# Fitting a minibinder to a Megasphaera phage transcriptional regulator

The surface our binder covers is mostly helical, a mixture of nonpolar, polar and charged side chains on a phage transcriptional regulator from Megasphaera. Our target sequence may represent just one domain of that protein. The binder has 67 residues and three helices.

Target: MTSTEYLKLVYESEEKANMLLKEISQIQHDLLALNAIDYEKPRVSGGNGRNAMEDRIIGFLDKRDQMLREYLQTVNRPWEFKKLVECMDDERMQAIMKRHYLWHETWEKACEGICSDSWLRRKENGLRAQALEEFDKIFKKNKISSC

Starting binder: QRELTKEEKKFKPRWQVRHARYIAELAEELAEASSDDGSGPYGEILALAKAQAARFKKRVLDEFPDD

Predicted starting complex, target first:
């Protein structure tokens, strides 16, 4: 996974966490509804109805487990990002990275009081470009797992 | 020049605080629904969820004591 892909996951973490929480809650509700259903009468000989119901319950449990793992990873990702950003030597780079990716400020707003807008946006040696390059080095050194 | 605030230097997004509380509640609910010894089919993930919830809760209380 590239540092660019990782930063997108950090930026989207809140929306994804909210979505996963709703989906986990729905699965918990569905499991409670299944446990309330009376399954004492098989419809046909051979037991296929019982196997189908067991498969459905197992499917919901597996889905819940997968989503819970993803949810825990998603909620932890901004904290992981913060630790990586704090490895940067330049506090200006730290500030704009946190303001943009954690606080969702535009790059322009993130640089207020730190640098001119034209320096922020310079493609070769601008503050944004330098911050992203430094983050990429830190990211590669720390072997962050993909989600 | 705008200096970083105390809050900007700390772990900041309040949505993570909300989700840390939800993780703690969810871990307790799932632990009540599964084996206490963690031997059930989901015991490992429940233990991970509980440990993560405790870490986030402590982090939240340390950084945002009035929340």
């Amino acid at each position: 996974m590239t540092s660019t892909e990782y930063l997108k996951l950090v930026y989207e973490s809140e929306e994804k966490a909210n979505m996963l929480l709703k989906e986990i809650s729905q699965i918990q509700h569905d499991l409670l509804a299944l446990n309330a259903i009376d399954y004492e009468k098989p419809r046909v000989s051979g037991g296929n109805g019982r196997n189908a119901m067991e498969d459905r319950i197992i499917g919901f449990l597996d889905k819940r487990d997968q989503m819970l793992r993803e949810y825990l990873q998603t909620v932890n990702r901004p904290w992981e990002f913060k630790k990586l950003v704090e490895c940067m030597d330049d506090e200006r780079m730290q500030a704009i990275m946190k303001r943009h990716y954690l606080w969702h400020e535009t790059w322009e707003k993130a640089c207020e009081g730190i640098c001119s807008d034209s320096w922020l946006r310079r493609k070769e040696n601008g503050l944004r470009a330098q911050a992203l390059e430094e983050f990429d080095k830190i990211f590669k050194k720390n072997k962050i797992s993909s989600c | 020049q705008r200096e970083l605030t105390k809050e900007e230097k700390k772990f900041k997004p309040r949505w993570q605080v909300r989700h840390a509380r939800y993780i703690a509640e969810l871990a307790e609910e799932l632990a009540e629904a599964s084996s206490d010894d963690g031997s059930g089919p989901y015991g490992e993930i429940l233990a991970l969820a509980k440990a993560q919830a405790a870490r986030f809760k402590k982090r939240v209380l340390d950084e945002f004591p009035d929340d």

All structures and binding effects here come from prediction, not measurement. Each step applies its swaps to the best design so far and is judged against it. The starting binder has no reliably predicted position on the target, so we cannot say what its residues touch.

## Step 1: R2->A + L4->I + L26->M

Two swaps fall in the binder's opening loop and one in helix 2. The variant is predicted to engage the target less strongly than the starting design. It has no trustworthy placement either, so contacts cannot explain the loss.

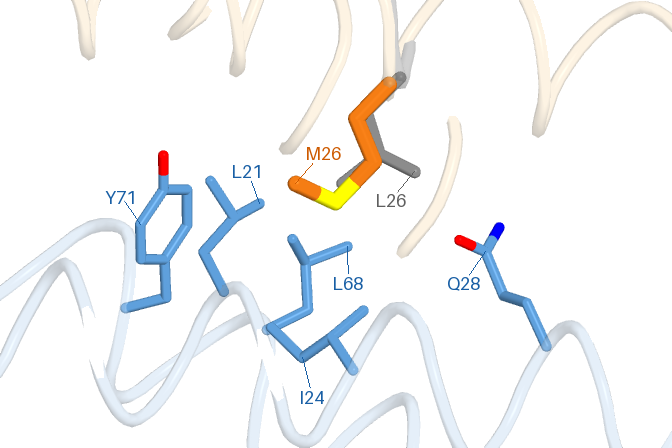
Binder L26->M with target L21, Q28, L68 and Y71; in close-ups the old side chain is gray, the new one orange and target residues blue. Here and below, any dashes link polar atoms that lie close in one sampled model; the text counts only contacts that most of the models share.

## Step 2: H19->I + Y42->F

Helix 2 trades a histidine for a branched hydrocarbon, and a loop tyrosine loses its hydroxyl. With these swaps, the modelled binder grips the target worse. Both remove hydrogen-bonding groups, but without a dependable pose we cannot tell whether that matters.

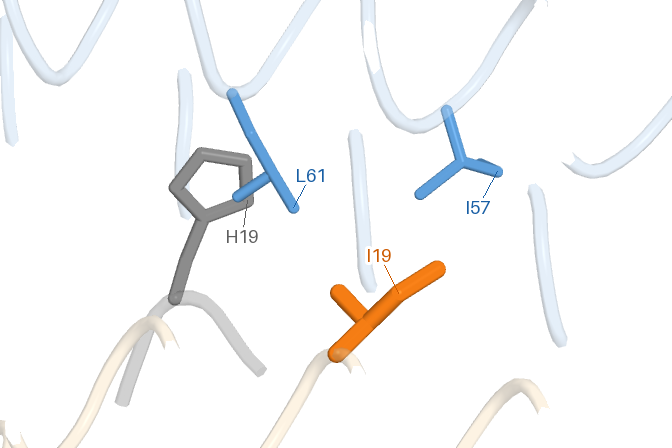
Binder H19->I with target I57 and L61, the old binder overlaid on the new pose.

## Step 3: L30->K + Y42->R + R59->I

Helix 2 and the following loop each gain a positive charge, while helix 3 loses one. Judged against the starting design, the predicted hold is looser. The placement stays uncertain, leaving the cause open.

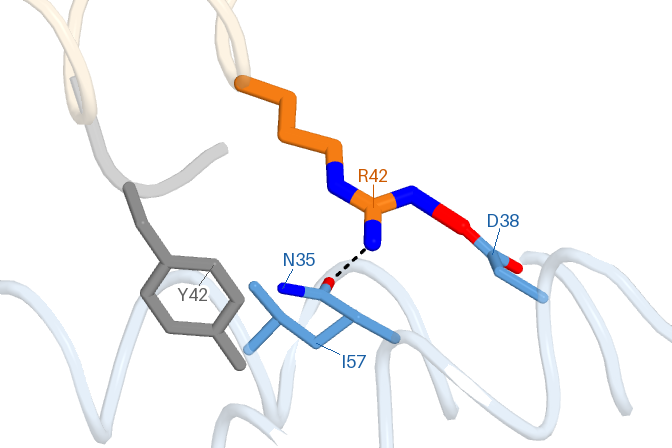
Binder Y42->R with target N35, D38 and I57, the old binder overlaid on the new pose.

## Step 4: K10->R + A49->R + R59->N

Arginines enter helices 1 and 3, and another in helix 3 becomes a neutral asparagine. This variant is computed to engage the target less strongly. There are no reliable contacts to interpret.

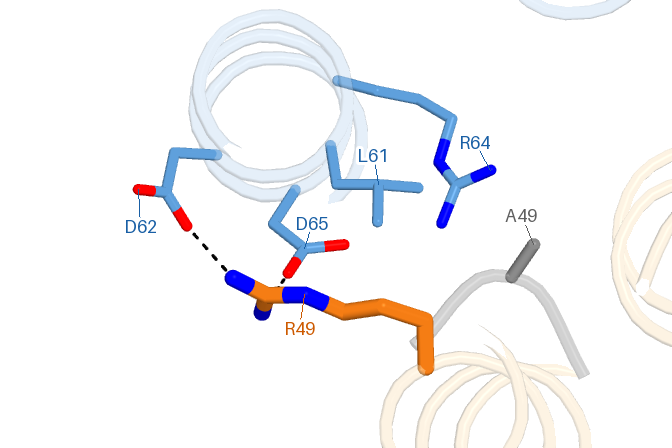
Binder A49->R with target L61, D62, R64 and D65, the old binder overlaid on the new pose.

## Step 5: L4->P + Y22->R + I45->L

Proline stiffens the opening loop, arginine replaces a ring in helix 2, and a nonpolar side chain in helix 3 changes its branching. The binder is expected to grip about the same, still without a settled position. We keep the starting design.

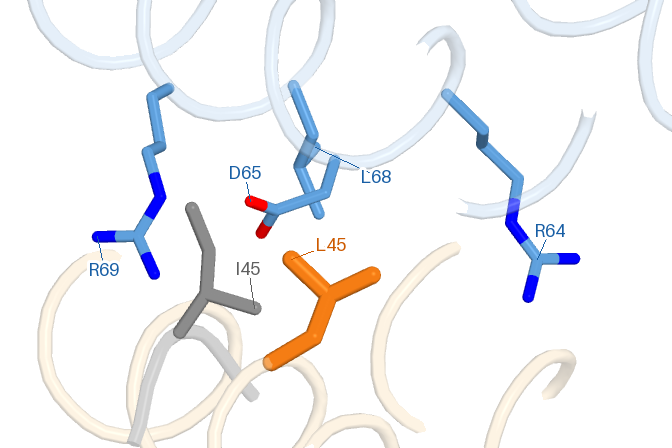
Binder I45->L with target R64, D65, L68 and R69.

## Step 6: L26->Y + E63->V

Helix 2 gains an aromatic ring and helix 3 loses an acid. The modelled hold is looser. Valine suits helices less well than glutamate, which might contribute, but the pose is too doubtful to offer evidence.

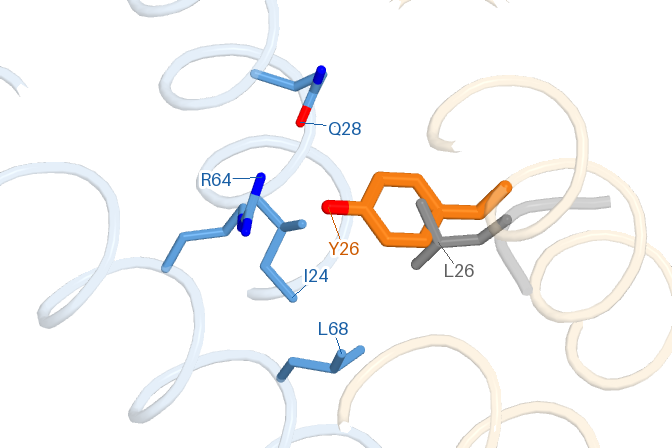
Binder L26->Y with target I24, Q28, R64 and L68.

## Step 7: I23->N + E63->K

A nonpolar position in helix 2 turns polar, and a charge in helix 3 reverses. The variant is predicted to engage less strongly. With its placement unresolved, we cannot blame either swap alone.

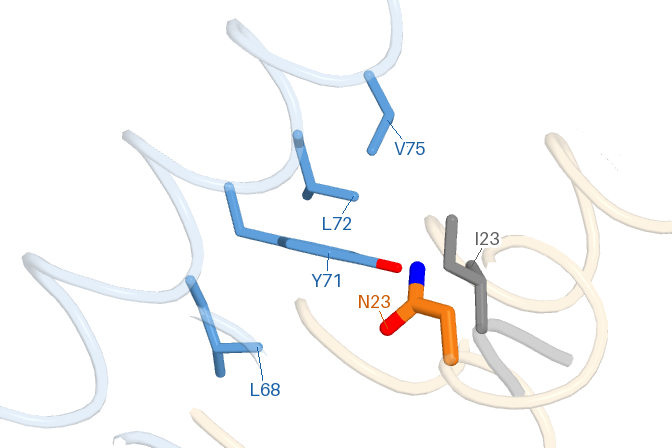
Binder I23->N with target L68, Y71, L72 and V75.

## Step 8: L4->V + R18->S

Side chains shorten in the opening loop and helix 2, the latter also losing its charge. The computed grip is worse, with no dependable contacts to say why. The starting design remains the best so far.

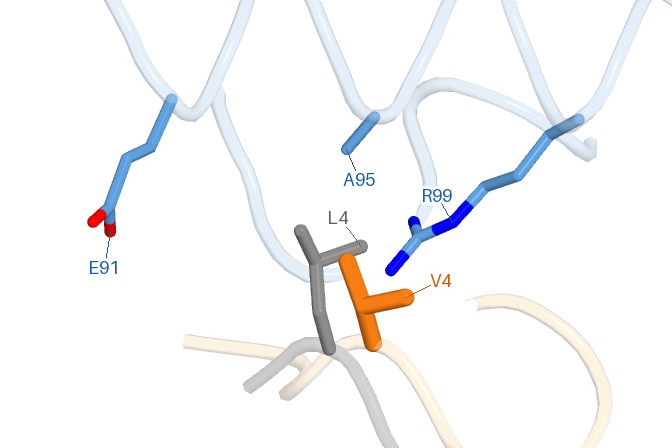
Binder L4->V with target E91, A95 and R99.

## Step 9: Y22->R + Y42->P + A49->R

Arginines enter helices 2 and 3, and proline replaces the tyrosine in the loop between them. Judged against the starting design, the predicted hold is far firmer. We carry all three swaps forward.

The binder now takes a credible pose. Its R22 rests against target L21, its P42 against target Y39, and its R49 against target L61, though close to the like-charged target R64. Arginine's long stem can cover a leucine while its charged tip stays in water, and proline may steady the loop. Both arginine swaps appeared earlier without a gain, so the proline or the combination may be responsible; no variant isolates either explanation.

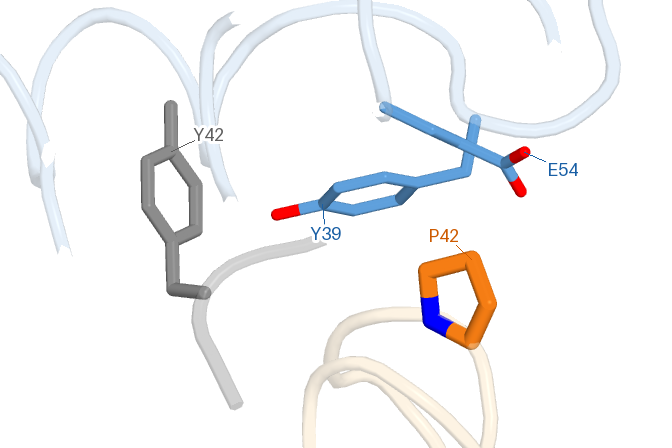
Binder Y42->P with target Y39 and E54, the old binder overlaid on the new pose.

## Step 10: K9->R + R55->A

Binder K9, in helix 1, has a backbone hydrogen bond with target K82. Binder R55, in helix 3, forms a salt bridge with target D65. The variant is predicted to engage far less strongly than the best design so far, and its pose becomes unreliable. Alanine cannot pair with an aspartate, so the lost bridge is the likelier cause.

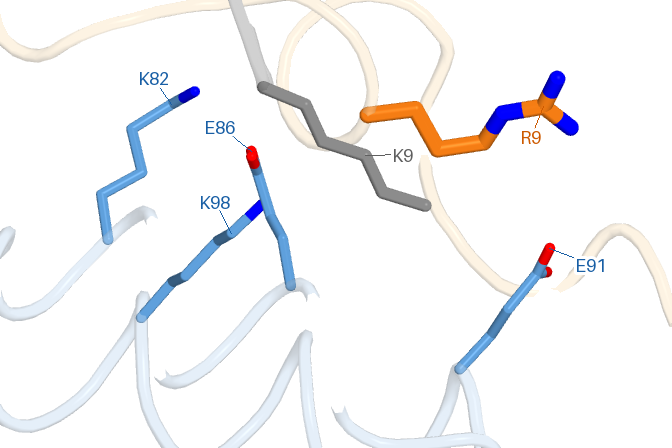
Binder K9->R with target K82, E86, E91 and K98.

## Step 11: R2->M + E29->I

Binder R2 forms a salt bridge with target E105 and a backbone hydrogen bond with target R99, despite sharing the latter's charge. Binder E29, in helix 2, only grazes target Q28. With these swaps, the modelled grip is far worse and the placement uncertain. Two charges have become hydrophobic side chains, possibly at exposed positions, but we cannot separate their effects.

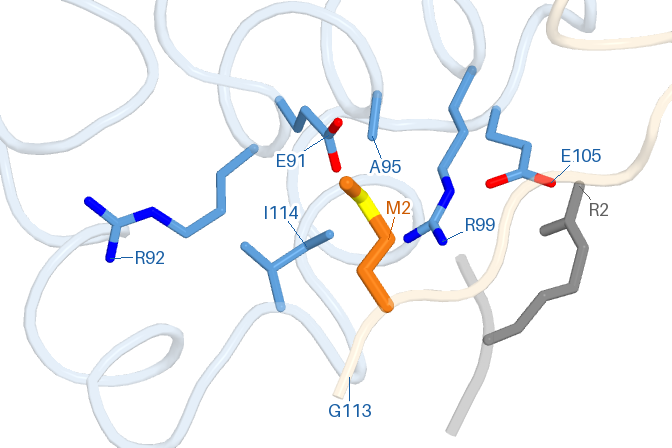
Binder R2->M with target R99, E105 and their neighbors, the variant overlaid on the earlier design's pose.

## Step 12: L4->F + E29->L + R59->T

Binder L4 nestles against target A95 and R99, while binder E29 brushes target Q28. Binder R59 lies along target L72 and the like-charged R69. The computed hold is far looser, with no reliable pose. A bulky ring may not fit at position 4, or threonine may be too short at 59. This is also another loss involving a nonpolar residue at 29.

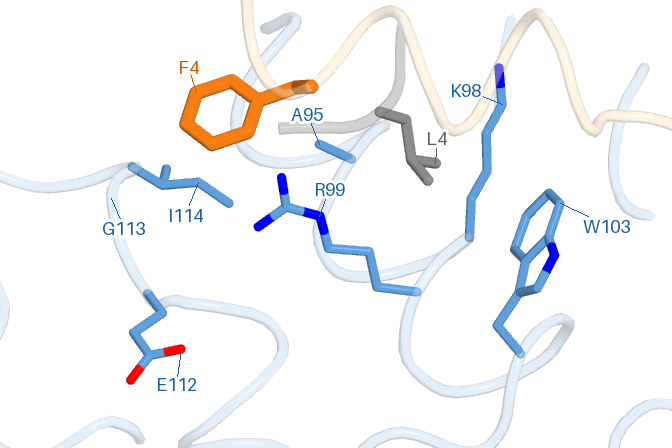
Binder L4->F with target A95, K98, R99 and W103.

## Step 13: K9->R + R59->Y

These swaps replace binder K9, with its backbone hydrogen bond to target K82, and binder R59, beside target R69 and L72. The variant is expected to engage about as strongly as the best design so far, and we do not keep it.

Binder R9 only skims target K82, E86, E91 and K98. Binder Y59 leans on target R69 but no longer on L72, so relief of charge repulsion may offset lost packing. Tolerance of K9->R here strengthens the case against R55->A in step 10.

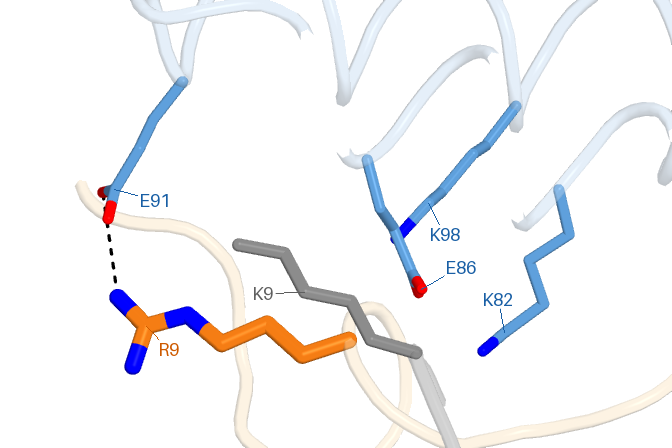
Binder K9->R with target K82, E86, E91 and K98.

## Step 14: R2->N + L4->F + Q52->W

Binder R2 pairs with target E105, and both it and binder L4 contact target R99. In helix 3, binder Q52 hydrogen-bonds to target R64 and the backbone of L61, and sits against D65. The predicted grip is far worse, and the pose is no longer credible. Tryptophan probably cannot reproduce glutamine's compact polar fit, although R2 and L4 also changed in earlier large losses.

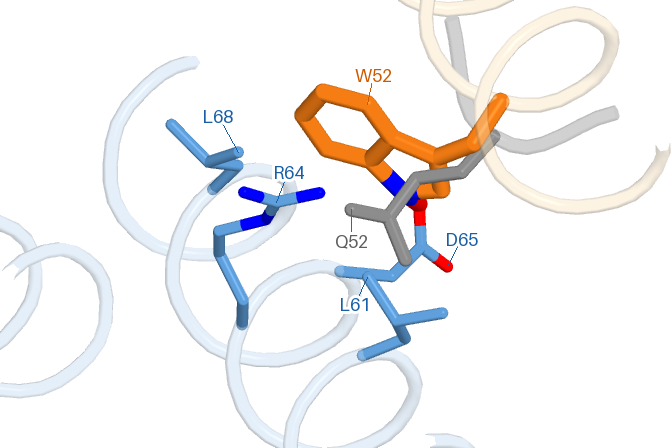
Binder Q52->W with target L61, R64, D65 and L68.

## Step 15: K9->Y + E63->Q

Binder K9 has its backbone hydrogen bond to target K82, and binder E63 makes glancing contact with target L72, Q73 and N76. The modelled hold is neither firmer nor looser, so the step 9 design stands.

Binder Y9 settles against target K98, and binder Q63 against target L72 and N76. The added packing may be offset by the loss of backbone hydrogen bonds at position 9 and between binder R2 and target R99.

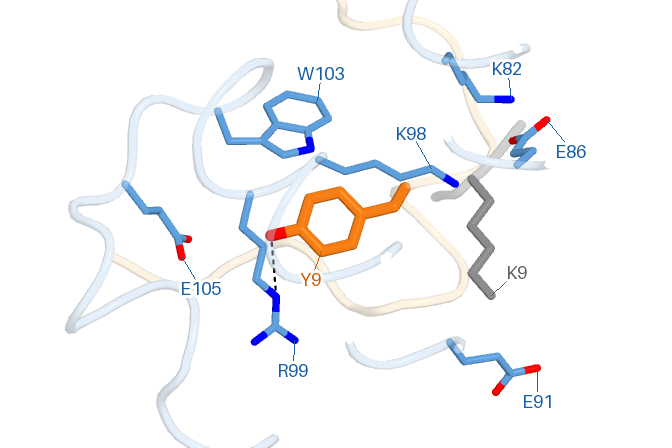
Binder K9->Y with target K82, K98, R99 and W103.

## Step 16: K10->I + I23->T + L30->W

Binder I23 fits against target Y71, L72 and V75. Binder K10 only grazes target K82, as binder L30 does target Q28, R64 and L68. The variant is predicted to engage far less strongly and cannot be placed with confidence. Threonine plausibly covers the hydrophobic patch poorly, consistent with the loss involving I23->N, though tryptophan's bulk or the isoleucine could also be responsible.

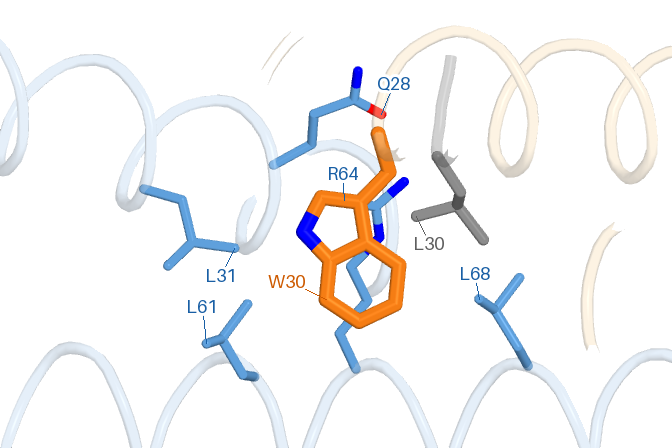
Binder L30->W with target Q28, L31, L61, R64 and L68.

## Step 17: R55->K + F56->M

In helix 3, binder R55 bridges to target D65, and binder F56 covers target L68 and L72. With these swaps, the computed grip is far worse and the pose doubtful. Lysine keeps the charge but lacks arginine's forked hydrogen-bonding tip, while methionine lacks a rigid ring. Either difference could matter, and both replacements of R55 now accompany large losses.

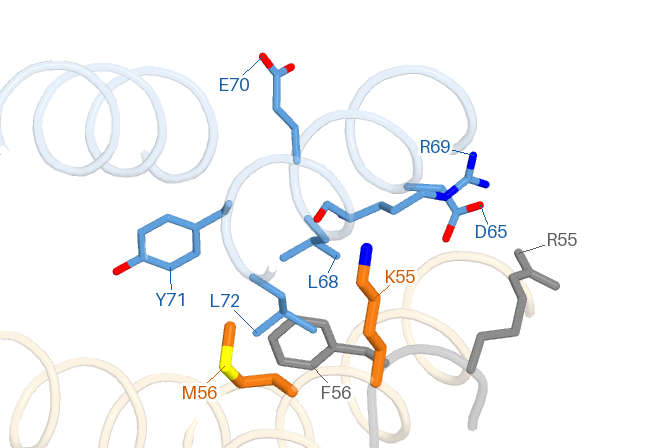
Binder R55->K + F56->M with target D65, L68, R69 and L72, the variant overlaid on the earlier design's pose.

## Step 18: Q16->M + I23->L

In helix 2, binder Q16 touches target V75 and hydrogen-bonds to its backbone, while binder I23 meets target Y71, L72 and V75. Judged against the best design so far, the predicted hold is firmer, and we keep both swaps.

Binder L23 retains the same partners. Binder M16 reaches target P78, W79 and L102, with a backbone hydrogen bond to W79. Nearby, binder P13 gains contact with target L102, and binder W15 meets target H104 and hydrogen-bonds to the L102 backbone. Flexible, nonpolar methionine seems suited to this hydrophobic cluster, though the swaps are not tested separately.

Binder H19 loses contact with target L21, and binder R2 loses its bonds to target R99 and E105. Those R2 bonds therefore appear dispensable, and may not explain steps 11 and 14.

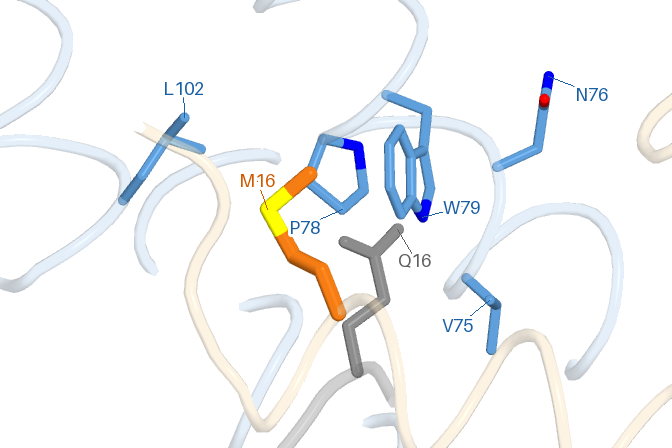
Binder Q16->M with target V75, N76, P78, W79 and L102.

## The resulting design

The overall best carries Q16->M + Y22->R + I23->L + Y42->P + A49->R. It is predicted to bind far better than the start, with a confidently modelled interface.

Final binder: QRELTKEEKKFKPRWMVRHARRLAELAEELAEASSDDGSGPPGEILALRKAQAARFKKRVLDEFPDD

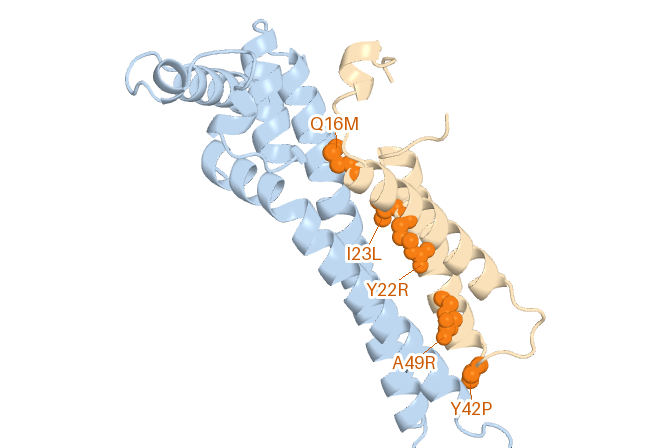
The whole final complex, with the target pale blue, the binder pale orange and side chains that differ from the start as orange spheres.

## What this target wants

The predictions favor nonpolar coverage along an extended surface. Binder P13, W15, M16 and V17 gather around target P78, W79 and L102. Binder L23 and F64 cover target L72 and V75, L26 meets target Y71, and L30 and F56 meet target L68. Further along, binder I45 and L48 cover target I57, I58 and L61 between them.

They also favor well-placed polar partners. In the final model, binder R55 pairs with target D65, and binder E44 with target R50. Binder Q52 hydrogen-bonds to target D62 and the L61 backbone, binder H19 to target N18 and Y71, and binder E63 to target N76. The binder's arginines at 22 and 49, resting on target leucines, are favored as a set with the loop proline at 42.

Binder position 9 appears tolerant, as do tyrosine at 59 and glutamine at 63. The predictions argue against replacing R55 or F56, making position 23 polar or 29 hydrophobic, and putting bulky rings at 4, 30 or 52. Each warning comes from combined swaps, so each remains an inference.